The starting design is a 76-residue helical minibinder that lies against a bacterial tetratricopeptide repeat (TPR) protein, with its first helix making most of the contact and its third helix lending support.

Target sequence: MVTHSSPILTTGTEKEQGDTHGRVDHGSLGTSLHFLGSCLWSVGKYDEARPWFERAVTEAEQGDTHGRVDHGSLKSSLRTLAVCYRRLGRLDDTMKLEERISRI

Starting binder sequence: NEEDIFQEMLIDLMKDVVEYLERRLNGGDVDEAEKEDLISRLESFIDRARNADDKDSPDRKLIFSILRKAKKNIKQ

Backbone model:
Amino acid sequence: MVTHSSPILTTGTEKEQGDTHGRVDHGSLGTSLHFLGSCLWSVGKYDEARPWFERAVTEAEQGDTHGRVDHGSLKSSLRTLAVCYRRLGRLDDTMKLEERISRI
Amino acid sequence: NEEDIFQEMLIDLMKDVVEYLERRLNGGDVDEAEKEDLISRLESFIDRARNADDKDSPDRKLIFSILRKAKKNIKQ
């Protein structure tokens, strides 16, 4: 069990879907991608989790149906990906993400 | 073992959830049979988390919360 260092996102549950009339937005997809990566991470499949965390960041960057980015969710996704890169020994990628997180 | 099987089934479910949500994001039509299947599978995992001996553990509470959010996203 690695829950204390778990990359599990705090999701942006405040995001209301009612005004979207059933439309899925990039934030919602990003949350599901992040959770999938976290499931793989929890069973020790760190390399397999990586592409899902990468996609989660890409989707979180695009925001909701109005293009509004939840910066808290984006930071969480970036932190999780940075933890993933560090675990995989990709320290240059880790540093880039940490610099990026500091500017948000 | 049973926990390993549970985790693999959860991973498979979430892959299917991601594919469904991506299709909807890209303007794809709702396949009602696929939607109903995903909701049913999500409800099954939610029920297992709610009824588990360790249901109050942080890990189970987190899984429960995330599955409920996934179900909400599928339904919208």

Along binder helix 1, L10, I11, M14 and V18 cover a largely nonpolar helical surface formed by target S32, L33, F35, L36, C39 and L40. Farther on, binder L21, R24 and L25 gather around V24 in a target loop. Salt bridges join binder E8 to target K45 and binder E22 to target R55, while I66 in binder helix 3 rests against target F35.

All structures and rankings here are computed predictions of the interface, and none has been tested by experiment. Each candidate makes one or more swaps in the parent, the best design so far. Residues belong to the binder unless marked as the target's.

The first candidate, I11->Y, ranks far worse than the parent. Tyrosine keeps isoleucine's contacts with target C39 and L40 and adds target L36, but the binder shifts, parting Q7 from target V43 and breaking the E8 salt bridge. The ring may be too bulky to fit without displacing its neighbours.

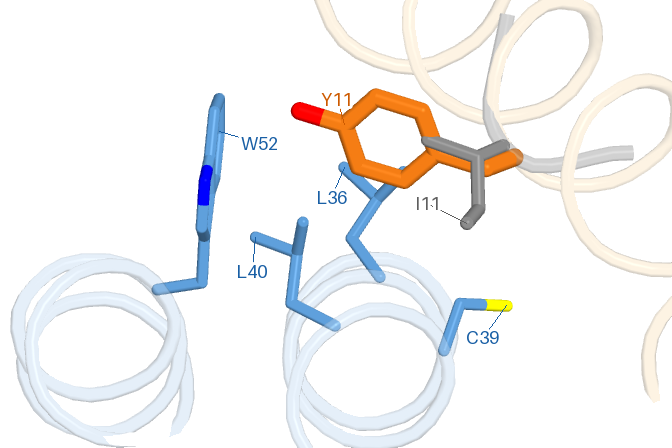
I11->Y beside target L36, C39, L40 and W52, with the old side chain in gray, the new one in orange and target residues in blue. Throughout, dashed lines are the polar contacts of just the one model drawn; the discussion ignores those that don't recur across predictions.

E22->R brings a large predicted loss. Glutamate lay against target L29 and paired with target R55, whereas the arginine variant cannot be placed on the target with confidence. Replacing an attractive charge pair with two positive groups is a likely cause.

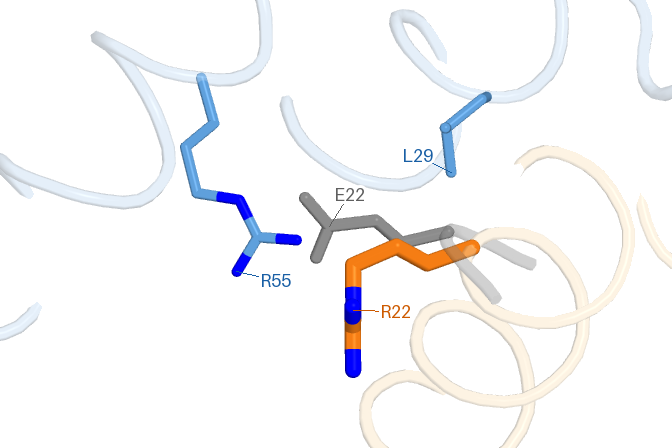
E22->R with target L29 and R55.

The double swap I11->D + E22->K ranks far worse. The binder adopts a different pose, in which D11 only grazes target V43 and K22 lies against target L36. One swap puts a charge in a nonpolar patch and the other removes a salt bridge, so either could be responsible.

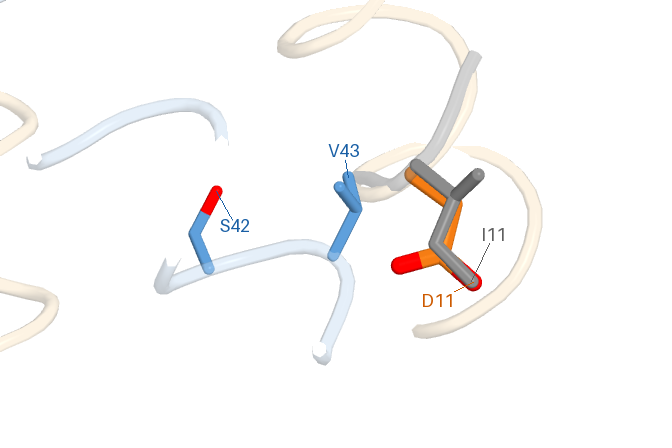
I11->D near target S42 and V43, with the parent overlaid on the new pose.

With L25->H, the predicted loss is large. Leucine spanned target V24, D25 and H26, but histidine retains only the valine. As the binder shifts, L21 and R24 also let go of the target loop, suggesting that leucine helps seat this whole end of helix 1.

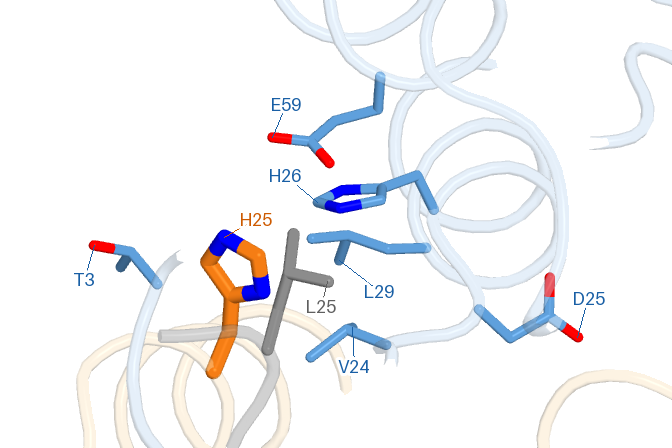
L25->H among target V24, D25, H26 and L29.

V18->T ranks far worse. Valine touched target S32 and L33; threonine, nearly the same shape, keeps the leucine contact and hydrogen-bonds to the serine. Yet the pose moves, costing the E8 salt bridge and the contacts of L10 with target F35 and I11 with target C39. The new hydrogen bond apparently does not repay the disturbed packing.

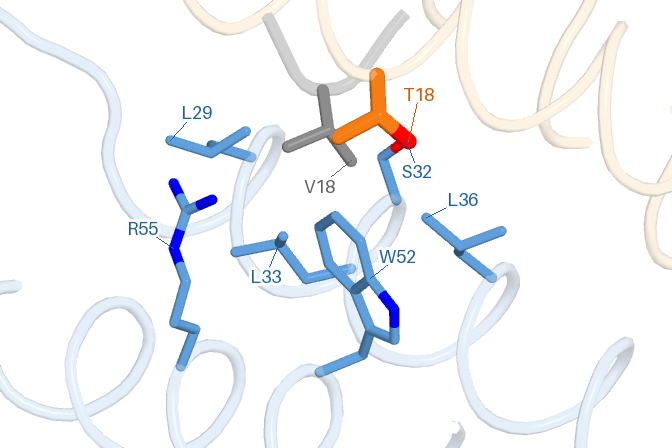
V18->T facing target L29, S32, L33 and L36.

R24->N + Q76->L gives a predicted loss. Arginine lay along target V24 and hydrogen-bonded to the backbone of target G22, while the shorter asparagine merely brushes the valine. At the binder's tail, L76 keeps glutamine's contact with target G22 and adds target R23.

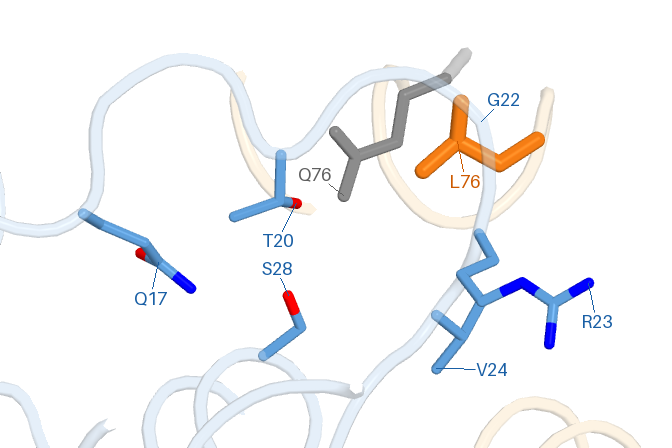
Q76->L beside target G22, R23 and V24.

On its own, R24->N ranks far worse than the parent. Asparagine touches target V24, but the backbone hydrogen bond is gone and the binder shifts, drawing L25 from target D25 and Q76 from target G22. Comparison with the previous candidate suggests that Q76->L softened the damage.

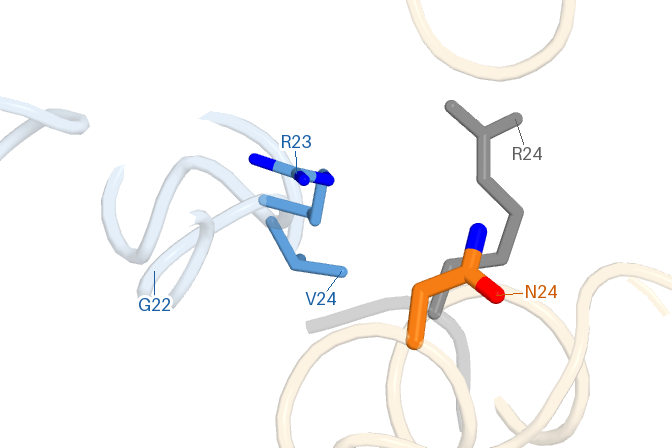
R24->N at the loop holding target G22, R23 and V24.

K69->E leaves the ranking about the same. This helix 3 lysine touched target T13, and glutamate only skims target T31. Tolerance of a charge reversal suggests that the position contributes little. The swap is not kept.

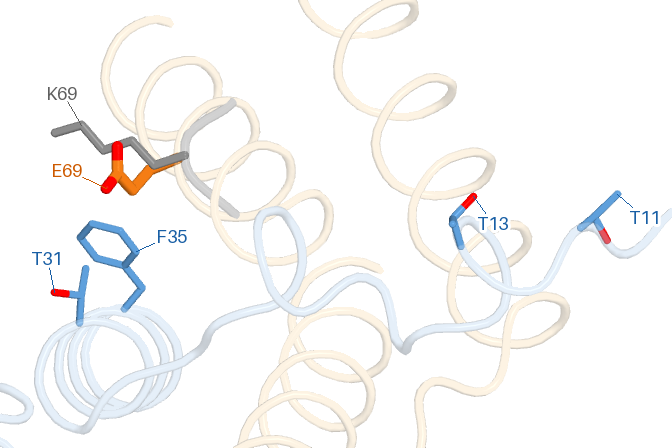
K69->E with target T11, T13, T31 and F35.

A large predicted loss follows M14->L + L25->S. Methionine reached target S32, F35 and L36, whereas leucine meets target L36 and C39. The small, polar S25 hardly reaches the target loop, and in the shifted pose R24 loses its hydrogen bond. The effects of the two swaps cannot be separated.

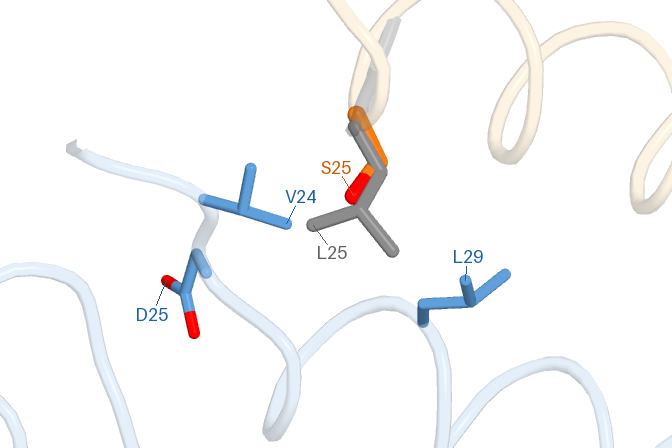
L25->S near target V24, D25 and L29, with the parent overlaid on the new pose.

M14->V + L25->T ranks far worse. V14 holds target F35 and L36 but gives up target S32, and T25 keeps only target V24. The binder shifts and loses contacts at E8, L10 and I11. Both replacements are shorter than the originals and plausibly leave the interface underfilled.

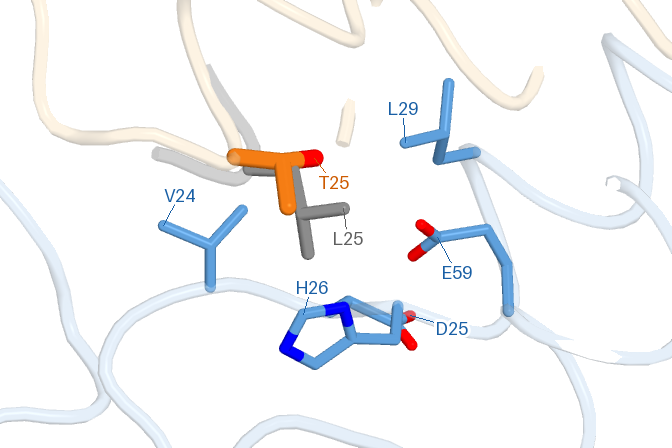
L25->T near target V24, D25 and H26, with the parent overlaid on the new pose.

For R24->Y, the result is a large predicted loss. Tyrosine finds no lasting contact where arginine engaged target G22 and V24, and the contacts of L25 with target D25 and Q76 with target G22 disappear. Like asparagine, it seems a poor substitute for a long, flexible chain tipped with hydrogen-bond donors.

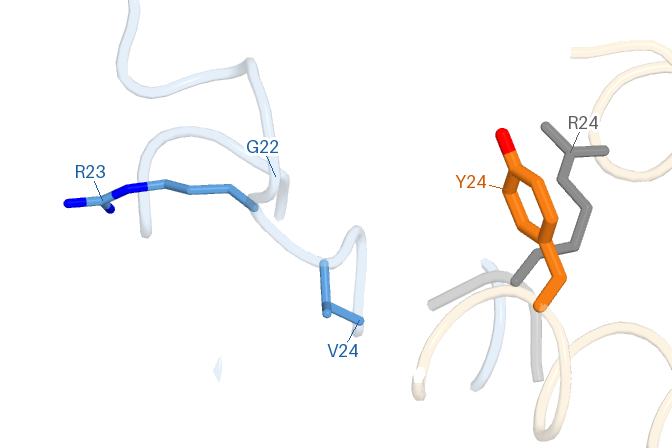
R24->Y alongside target G22, R23 and V24.

I11->Y + K72->T ranks far worse. Position 72, in helix 3, has no stable contact before or after. Tyrosine again adds target L36 while the binder shifts and loses its Q7 and E8 contacts. Since I11->Y alone behaved similarly, it is the probable cause.

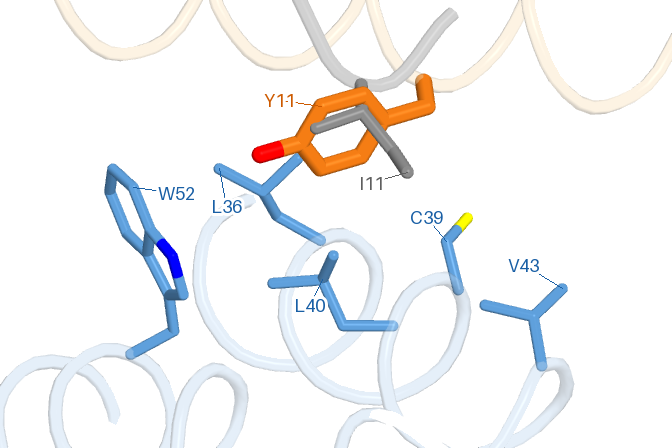
I11->Y among target L36, C39, L40 and V43.

L25->M + L67->F produces a large predicted loss. Methionine trades target D25 for target L29, and F67 in helix 3 settles against target F35, which leucine scarcely reached. Meanwhile L21 leaves target V24, and both the R24 hydrogen bond and the Q76 contact with target G22 vanish. A looser hold on the loop may outweigh the added packing.

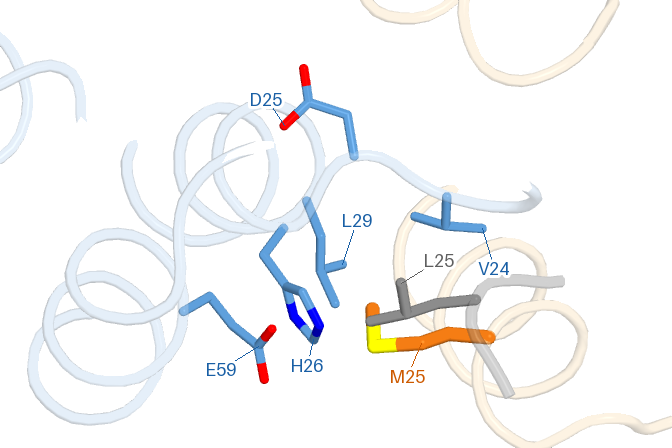
L25->M with target V24, D25, H26 and L29.

L62->E ranks about level with the parent. Neither side chain at this helix 3 position touches the target consistently, which probably explains the indifference. The starting design remains the parent.

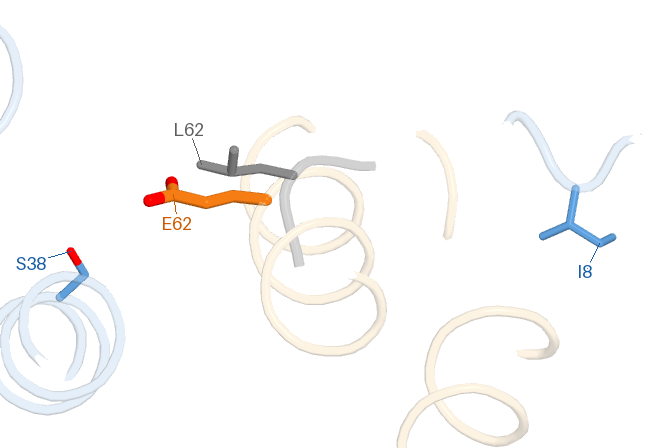
L62->E with target I8 and S38.

Q7->M + L21->M ranks better. M7 keeps glutamine's contact with target V43 and adds target C39, while M21 keeps target V24 and adds target L29. Flexible, nonpolar methionines thus appear to extend the packing at both ends of helix 1, though neither can be credited alone. The polar contacts also rearrange: a salt bridge from K15 to target E48 appears as the E8 bridge goes, and N73 takes over from R24 in hydrogen-bonding to the backbone of target G22. Both swaps are carried forward in the new parent.

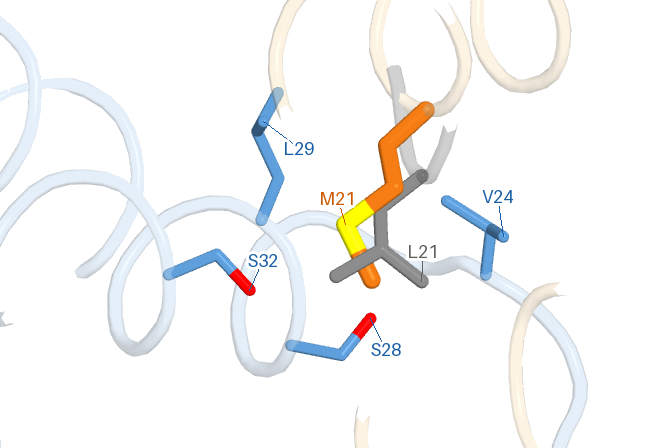
L21->M beside target V24, S28, L29 and S32.

Against this parent, L25->F + N73->M ranks worse. Phenylalanine keeps target D25 but exchanges target H26 for target S28. M73 gives up the hydrogen bond to target G22 and spreads over target S28, T31, S32 and F35. The binder shifts and M7, L10 and M14 each lose some contact, so helix 3 may be gaining at the expense of helix 1.

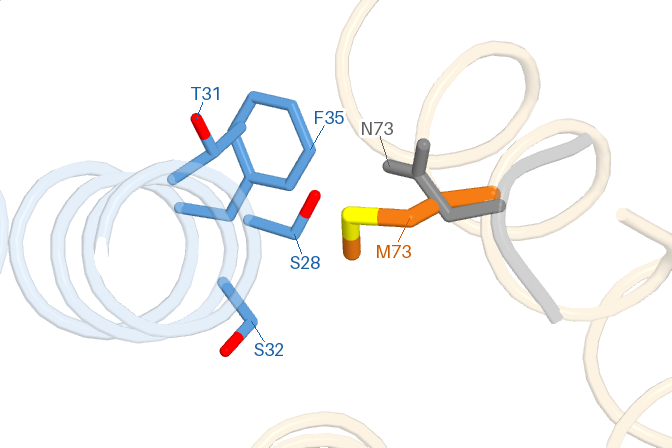
N73->M near target S28, T31, S32 and F35, with the parent overlaid on the new pose.

V18->L leads to a large predicted loss. Leucine keeps target S32 and L33 and reaches target L36 and W52 as well, but the binder moves, separating M7 from target V43, L10 from target C39 and M21 from target V24. Together with V18->T, this suggests a site that needs a side chain both small and nonpolar.

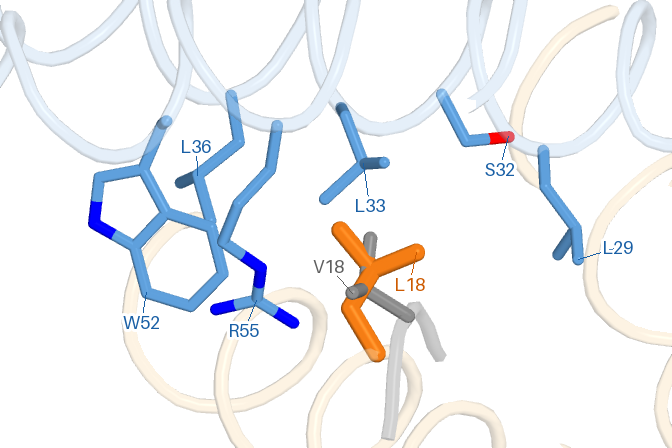
V18->L facing target S32, L33, L36 and W52.

I11->M + K69->N ranks far worse. Methionine retains target C39 and L40 but loses target L36, which isoleucine touches in this parent. Position 69 goes from glancing contact to none that persists. The pose shifts and the K15 salt bridge breaks. The earlier tolerance at position 69 points toward I11->M as the cause, without proving it.

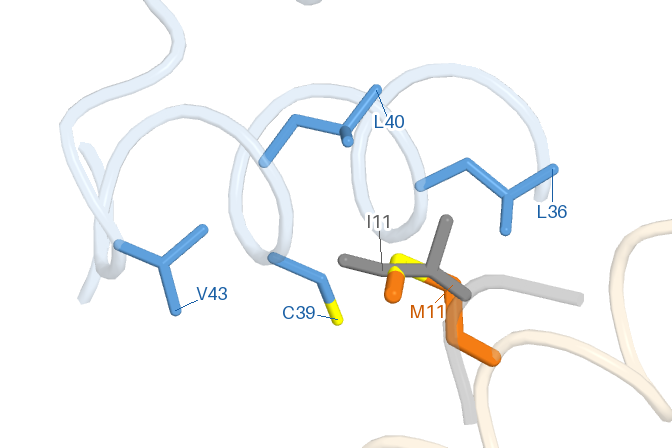
I11->M among target L36, C39, L40 and V43.

L62->Y gives a predicted gain. In this parent leucine touches target L9, whereas tyrosine lies against target F35, a residue that helix 1 also contacts. Contact between aromatic rings plausibly ties helix 3 into the main nonpolar patch, a contact glutamate did not make here. The swap is kept.

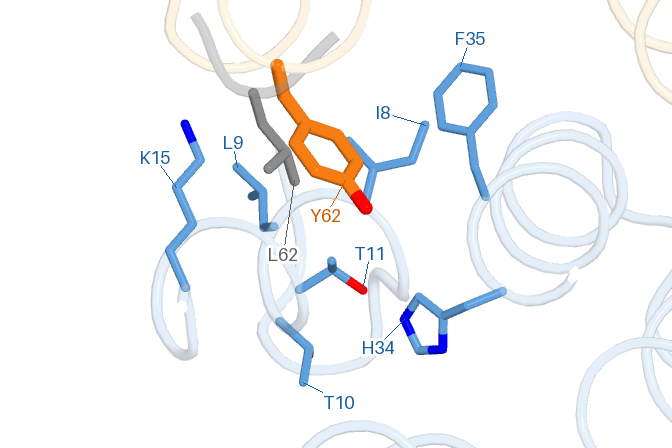
L62->Y with target L9, H34 and F35.

The best design overall carries Q7->M + L21->M + L62->Y. It ranks better than the start, and its interface is predicted with confidence.

Final binder sequence: NEEDIFMEMLIDLMKDVVEYMERRLNGGDVDEAEKEDLISRLESFIDRARNADDKDSPDRKYIFSILRKAKKNIKQ

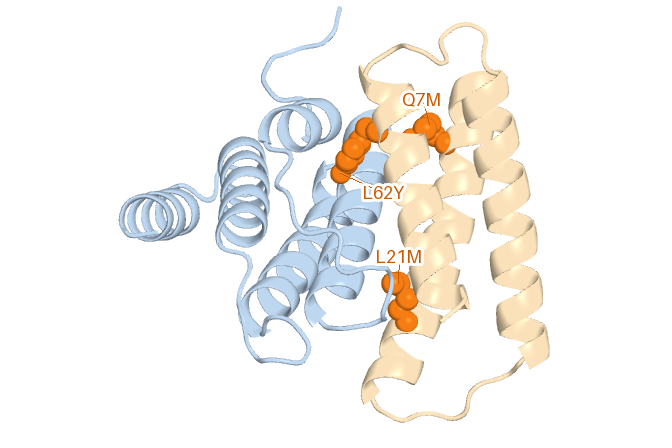
The final complex, with the target in pale blue, the binder in pale orange and the side chains from Q7->M + L21->M + L62->Y as orange spheres.

Against this target, the predictions favor a closely fitted nonpolar stripe on helix 1, made of M7, L10, I11, M14, V18, M21 and L25 and running from target V43 to the loop around target V24. They prefer isoleucine at 11, compact valine at 18 and leucine at 25, with methionines at 7 and 21 supported as a pair. Among polar residues, they favor glutamate at 22 opposite target R55 and a long arginine at 24 beside the target loop, where N73 also hydrogen-bonds to the backbone. On helix 3, they favor an aromatic Y62 joining I63 and I66 around target F35, while position 69 appears permissive.

The changes to avoid are extra bulk at 11 or 18, polar side chains at 18 or 25, a positive charge at 22, and a short or aromatic residue at 24. In these models, a side chain that touches more of the target is a poor bargain if it moves helix 1 out of its seat.